# Designing an antibody Fv against an HTH luxR-type protein

The target is an HTH luxR-type domain-containing protein from Burkholderiaceae.

Target sequence: MHVGNSTGRHRPKALPSVHSPPAKASLSARELTIAQLVISGRSSKEIAKALAISPATVRKHRENIFRRVGVHSAVQLSVWWSQP

Starting Fv, numbered sequentially along each chain: VH: QVQLLESGAVLARPGTSVKISCKASGFTFSRYAMHWVKQRPGQGLEWIGGNYIAFGRTMYDPKFQGRVTITADTSTSTVFMELSSLRSEDTAVYYCARGNIFSFDYWGQGTLVTVSS VL: DIQMTQSPSSLSASVGDRVTITCKASQDVFNFLSWYQQKPEKAPKSLIYYASRLADGVPSRFSGSGSGTDYTLTISSLQPEDFATYYCLQIFFLLLTFGGGTKVEIK

Computed backbone of the complex, before any changes:
């Protein structure tokens, strides 16, 4: 095992190989509920009304869901949910 | 060809535990949720819980919370249900089912669990 | 916790009749509702998903409709092989709920 830097200083433990499989998406129960509503074609405003939360809160959850899953649209989220 | 093959019938005494299994084949196991459904003789279907494998979550109907454990072994494509503190009303057929976002599209053949003193 | 009220609990009908079965949810399930047929001693079989979409291999006499809290399964012309018990399932929240079932008997 090779450990060391050009200055002899040990940097913090390097991350595993860049070829590590992507972490599985881990969504909370609330995030999964919002994801279902997004896939059903509801807007953030409609989801906010359905769940009695603010539209800003829905948009934040939506951004988090998309980021954690690695998608950029409801269509892509729908495809992700039906694939391995 | 999608198949869900459940373990064999069980005869158990009250107060003990039972663990039954459902082996999946013909699909990517980790992509789906695997659910357990109870049906007492002559009665309707009752959802027990589900292991949402892709999301790392297991959900239970509150009626069964604390007595049931649902687990999955991805290396063998097998989902398990363990039910503890068995009672006579636990006598039922237990189905496993594969869930997608919309429905339970495939079902096991059912496992009869009989609880008698 | 979502309650599903399915009605009627049983019915008798003649071959050729139009049969209607309803499920009412205690709150909106956003069309995440499915219908199943179960014959005695058999596992359930998927009929309808997402409120109105016909599962593969299911005869076109079966149809689903509804939205919000009110959903309907219709058999347009009842056949002898349709003698069975029918269940709805809400699959919206991760705490799923079956309706109580409707037993369809052929006169």
């Amino acid at each position: 095992m090779h450990v060391g830097n050009s200055t002899g200083r040990h940097r913090p433990k390097a991350l595993p190989s860049v070829h590590s499989p992507p972490a599985k998406a881990s969504l909370s129960a609330r995030e999964l509920t919002i994801a279902q509503l997004v896939i059903s074609g509801r807007s953030s405003k409609e989801i906010a009304k359905a769940l009695a939360i603010s539209p800003a809160t829905v948009r934040k959850h939506r951004e988090n869901i998309f980021r954690r899953v690695g998608v950029h649209s409801a269509v892509q989220l729908s495809v992700w949910w039906s694939q391995p | 060809q999608v198949q869900l093959l459940e373990s064999g019938a069980v005869l158990a005494r009250p107060g003990t535990s039972v663990k039954i299994s459902c082996k999946a084949s013909g699909f990517t196991f980790s992509r789906y949720a695997m659910h357990w459904v109870k049906q007492r003789p002559g009665q309707g279907l009752e959802w027990i819980g589900g292991n949402y494998i892709a999301f790392g979550r297991t959900m239970y109907d509150p009626k069964f919370q604390g007595r049931v454990t649902i687990t999955a072994d991805t290396s063998t494509s097998t989902v398990f249900m363990e039910l503890s503190s068995l009672r006579s009303e636990d006598t039922a057929v237990y189905y496993c089912a594969r869930g997608n976002i919309f429905s339970f599209d495939y079902w096991g053949q059912g496992t009869l669990v009989t609880v008698s003193s | 916790d979502i309650q599903m009220t399915q009605s009627p609990s049983s019915l008798s009908a003649s071959v050729g009749d139009r049969v209607t079965i309803t499920c009412k949810a205690s709150q909106d399930v956003f069309n995440f509702l499915s219908w199943y047929q179960q014959k005695p001693e058999k596992a359930p079989k998927s009929l309808i998903y997402y409120a109105s979409r016909l599962a593969d291999g299911v005869p076109s006499r079966f149809s689903g409709s509804g939205s919000g809290t009110d959903y309907t399964l219709t058999i347009s012309s009842l056949q002898p092989e349709d003698f069975a018990t029918y269940y709805c399932l809400q699959i919206f929240f991760l705490l799923l709920t079956f309706g109580g079932g409707t037993k369809v008997e052929i006169k």

All structures here are computed, so every effect on binding is a prediction rather than a measurement.

## Heavy-chain A54Y

A54, in CDR-H2, has no steady target contact. Tyrosine is predicted to strengthen binding. It meets target W80, while heavy-chain F55 gains target V69, so the ring probably covers hydrophobic surface that alanine cannot reach. This mutant becomes the running best.

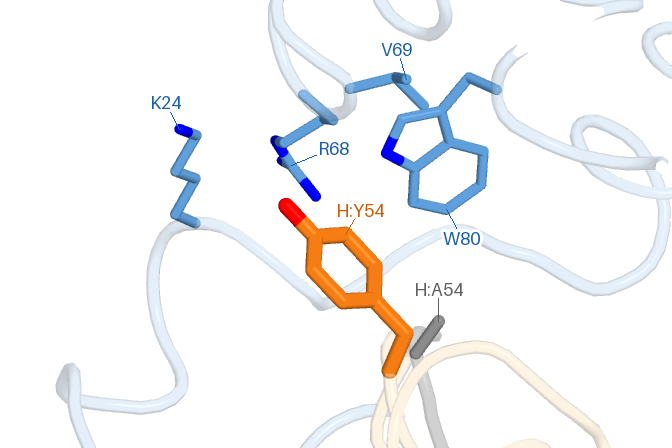
Heavy-chain A54Y near target V69 and W80, with the overlaid old side chain gray, the new one orange and target residues blue. Each close-up shows one of several predicted models, with close polar atoms joined by dashes; some don't hold up in repeat predictions, and the text doesn't count them.

## Heavy-chain G56L with light-chain F30L/F92L

G56 makes no lasting contact; F30 touches target L37, R42 and A50, and F92 touches T33 and L37. Together the changes are predicted to strengthen binding, and all carry forward. The Fv repositions: L56 reaches target P22 and S26, L30 hydrogen-bonds to R42 through its backbone, and L92 keeps both partners. Heavy-chain F55 gains a backbone hydrogen bond with target L27. No single change can take the credit.

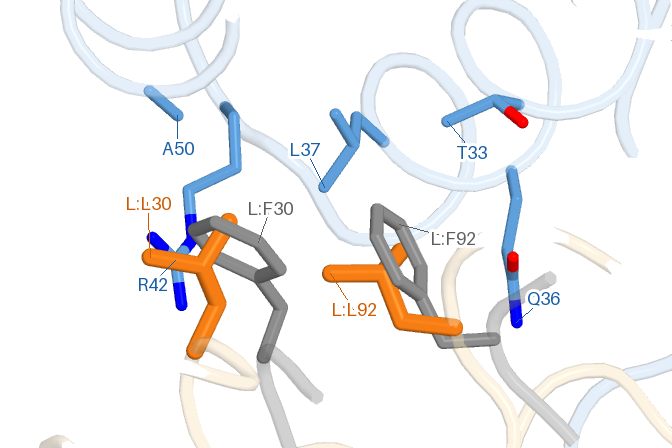
Light-chain F30L/F92L with target T33, L37, R42 and A50.

## Light-chain L92S

L92, in CDR-L3, rests against target T33 and L37. Serine is predicted to weaken binding greatly. It only grazes target Q36, probably being too short and polar to cover this patch. Leucine stays.

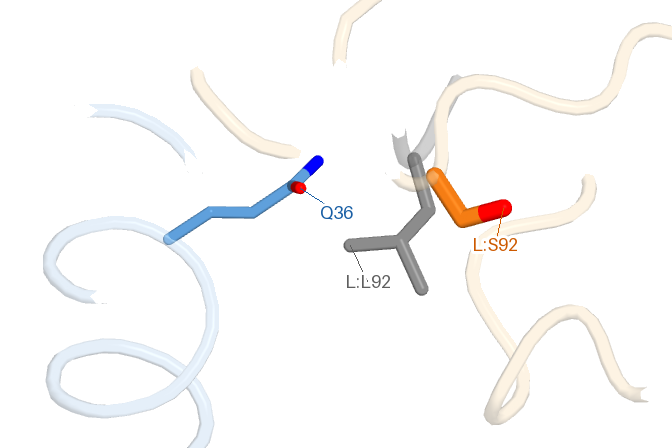
Light-chain L92S, overlaid, beside target Q36.

## Heavy-chain F102M

F102, in CDR-H3, lies against target S40 and P84. The model predicts weaker binding with methionine. It trades P84 for I39, and light-chain L92 loses target L37. A flat ring may suit the proline better, and F102 is retained.

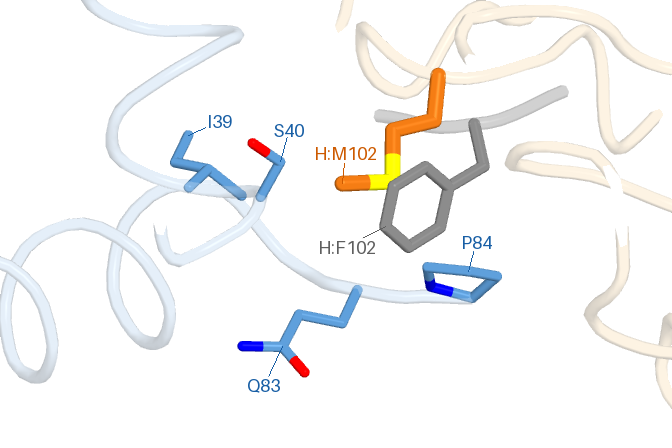
Heavy-chain F102M with target I39, S40 and P84.

## Heavy-chain R31I/Y52I/Y54H

R31 touches target V79 and W80 and hydrogen-bonds to S82 through its backbone. Y52 contacts target L32 and W81, and Y54 contacts V69 and W80. This mutant is predicted to weaken binding sharply and is dropped. Its placement is too uncertain to read contacts from, though losing two tyrosines beside hydrophobic surface is a plausible cost.

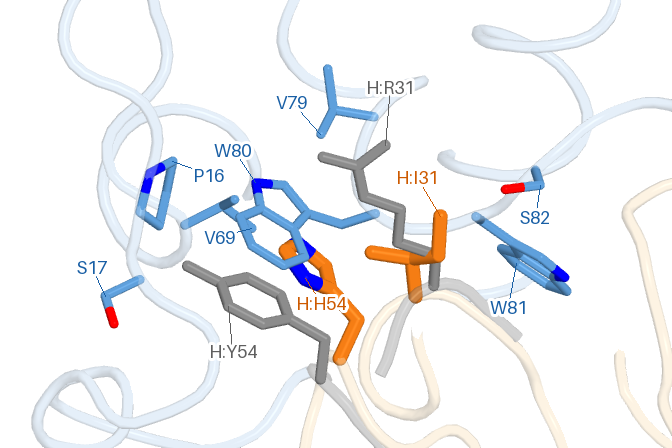
Heavy-chain R31I/Y54H, laid onto the earlier pose, near target V69, V79, W80 and S82.

## Heavy-chain Y32V/Y54H with light-chain L30F

Y32 touches target S82, Y54 touches V69 and W80, and L30 meets L37, A50 and R42. Much weaker binding is predicted, so none carries forward. In a shifted pose, V32 loses steady contact, H54 keeps only W80, and heavy-chain F55 loses target V69 and its L27 hydrogen bond. A loosened CDR-H2 may be responsible, though Y54H is never tested alone.

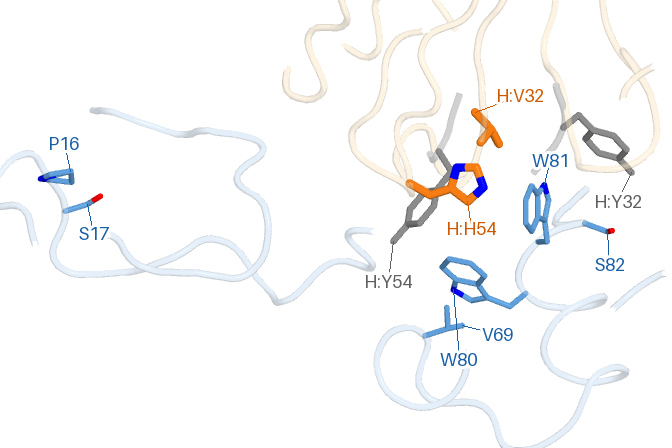
Heavy-chain Y32V/Y54H near target V69, W80 and S82.

## Heavy-chain R57Y/I101F with light-chain F93S

R57 hydrogen-bonds to target S26 and the L27 backbone. I101 touches target I39, S40, W81 and Q83, with backbone hydrogen bonds to Q36 and S82. F93 brushes target T33 and L51. The combination is predicted to weaken binding and is set aside. As the Fv moves, Y57 forms neither of arginine's bonds, F101 loses S40, S82 and Q83, and S93 has no stable partner. The lost hydrogen bonds may explain the decline.

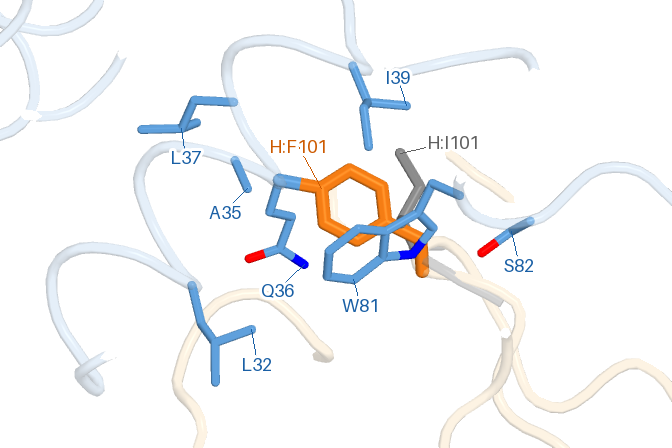
Heavy-chain I101F, overlaid, among target Q36, I39, W81 and S82.

## Heavy-chain N100L/I101L with light-chain F32I

N100 touches target P84, I101 bridges the Q36 helix and the C-terminal tail, and F32 covers Q36, L37 and S40. These changes are predicted to weaken binding substantially and are discarded. The pose moves, L100 disengages, and I32 keeps only Q36. L101 loses the same partners as F101, hinting that isoleucine's branched shape matters, although neither replacement is isolated.

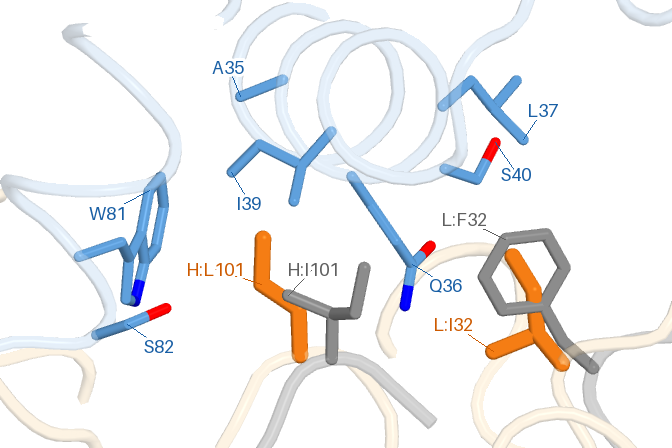
Heavy-chain I101L and light-chain F32I with target Q36, L37, I39, S40 and W81.

## Light-chain L92Y

L92 again starts against target T33 and L37. With tyrosine, binding is predicted to weaken. Y92 loses T33, and light-chain L30 loses target A50, suggesting that the bulky, polar-tipped ring fits awkwardly. Leucine remains.

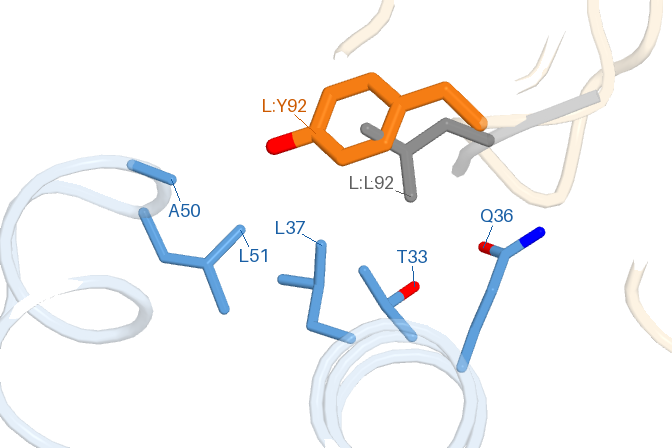
Light-chain L92Y with target T33, L37 and A50.

## Heavy-chain N100F/I101K with light-chain L30I

N100 and I101 engage the target's tail, with I101 also against I39, while L30 meets L37, A50 and R42. A large loss of binding is predicted, leaving the running best unchanged. No reliable placement emerges. A charge between target I39 and W81 could be costly, but the changes cannot be separated.

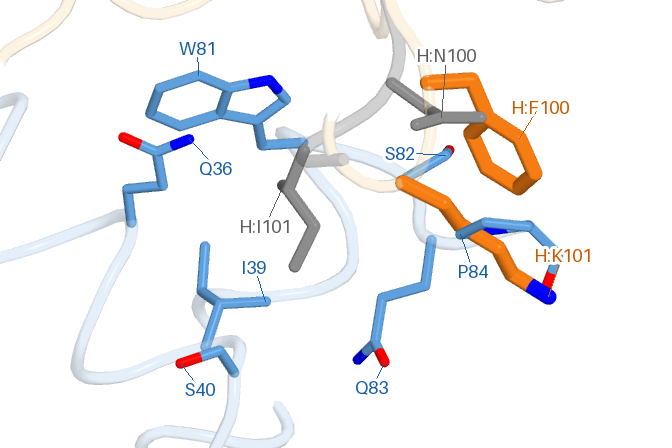
Heavy-chain N100F/I101K, laid onto the earlier pose, near target I39, W81 and P84.

## Light-chain L94T

L94 contacts target A29 and L32. Threonine is predicted to leave binding about the same. It keeps only A29, suggesting that the L32 contact is dispensable here. The change is not adopted.

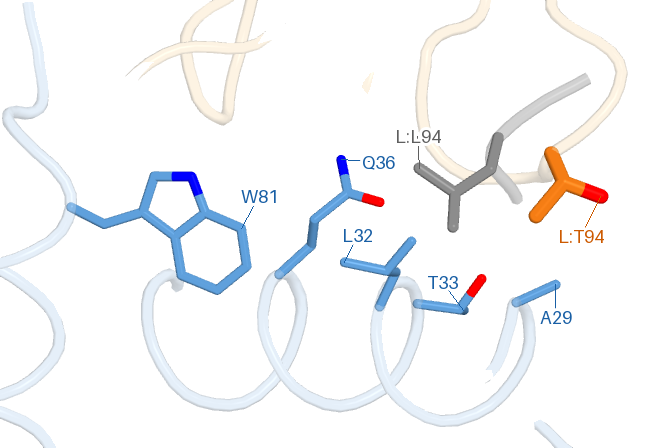
Light-chain L94T beside target A29 and L32.

## Heavy-chain R31G

R31, in CDR-H1, touches target V79 and W80 while its backbone bonds to S82. Glycine is predicted to strengthen binding and joins the running best. The S82 bonds survive, and light-chain L92 gains target Q36. The backbone seems to do the useful work at 31, perhaps settling more easily without a side chain.

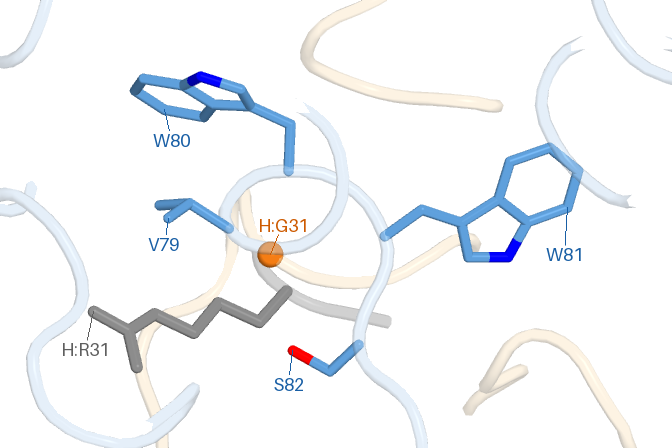
Heavy-chain R31G with target V79, W80 and S82.

## Light-chain L92K

L92 now touches target T33, Q36 and L37, with a backbone hydrogen bond to T33. Lysine is predicted to weaken binding severely and is not kept. The model cannot place this mutant with confidence; a charge probably suits the surface around L37 poorly.

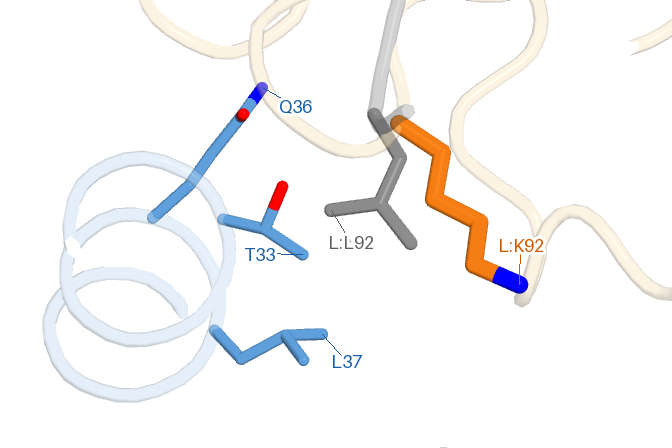
Light-chain L92K, laid onto the earlier pose, near target T33, Q36 and L37.

## Heavy-chain F102Y with light-chain L92V/L94Q

F102 meets target S40 and P84, L92 meets T33, Q36 and L37, and L94 meets A29 and L32. The trio is predicted to strengthen binding, giving a new running best. Y102 keeps both partners, V92 keeps L37 and the T33 hydrogen bond, and Q94 keeps A29. These contacts do not explain the gain or single out a change.

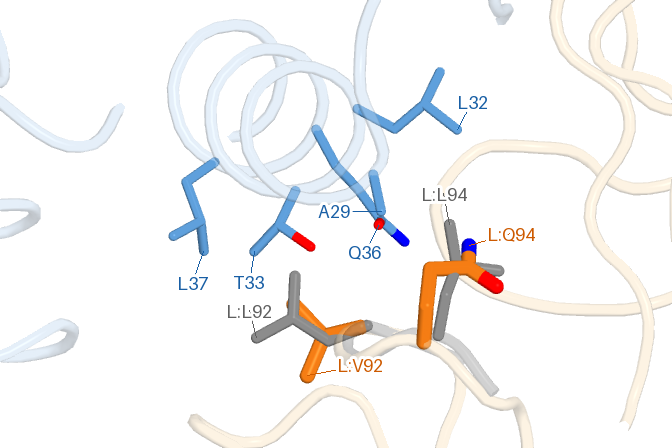
Light-chain L92V/L94Q with target A29, L32, T33 and L37.

## Heavy-chain G31R/Y52L with light-chain F93Y

G31 forms backbone hydrogen bonds with target W81 and S82. Y52 touches target L32 and W81, and F93 touches T33 and L51. Binding is predicted to weaken markedly, and the mutant is dropped. L52 and Y93 keep their partners, but the Fv shifts, R31 gains V79 while lacking the W81 bond, and light-chain V92 loses target L37. Restoring arginine probably contributes, given the R31G result.

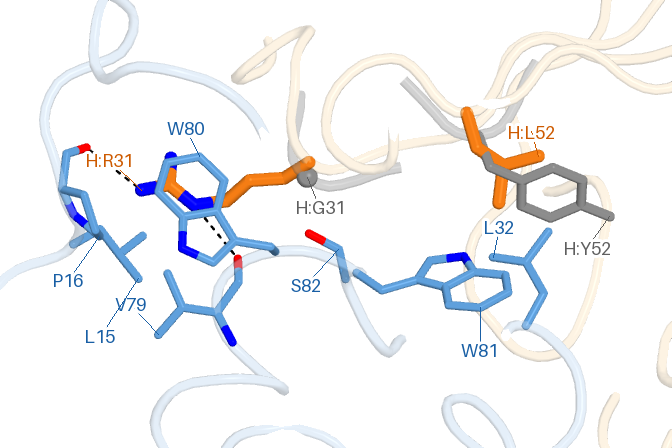
Heavy-chain G31R/Y52L near target L32, V79, W81 and S82.

## The final design

The best design carries heavy-chain R31G/A54Y/G56L/F102Y and light-chain F30L/F92V/L94Q. It is predicted to bind far more strongly than the start, with a confidently modeled interface.

Final sequence: VH: QVQLLESGAVLARPGTSVKISCKASGFTFSGYAMHWVKQRPGQGLEWIGGNYIYFLRTMYDPKFQGRVTITADTSTSTVFMELSSLRSEDTAVYYCARGNIYSFDYWGQGTLVTVSS VL: DIQMTQSPSSLSASVGDRVTITCKASQDVLNFLSWYQQKPEKAPKSLIYYASRLADGVPSRFSGSGSGTDYTLTISSLQPEDFATYYCLQIVFQLLTFGGGTKVEIK

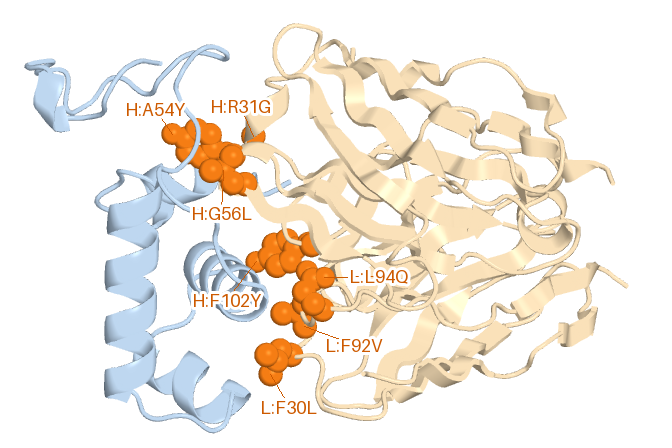
The final complex, with the target pale blue, the binder pale orange and side chains that differ from the start as orange spheres.

## What this target wants

The predictions favor heavy-chain aromatics at 52, 54 and 55 over target L32, V69, L77, W80 and W81, with the clearest evidence for Y54. They favor glycine over arginine at heavy-chain 31, whose backbone pairs with target W81 and S82, and an aromatic at 102 against S40 and P84. Heavy-chain I101, bridging helix and tail, appears worth keeping, although its replacements all come with other changes.

On the light chain, they favor leucine or valine at 92 against target T33 and L37, with L30 and F32 covering the neighboring surface. Position 94 tolerates polar side chains.

The changes predicted to cost binding on their own, and so to avoid, are serine, lysine or tyrosine at light-chain 92 and methionine at heavy-chain 102. Combinations that remove the CDR-H2 tyrosines or disrupt backbone hydrogen bonds to target L27 and S82 are also disfavored.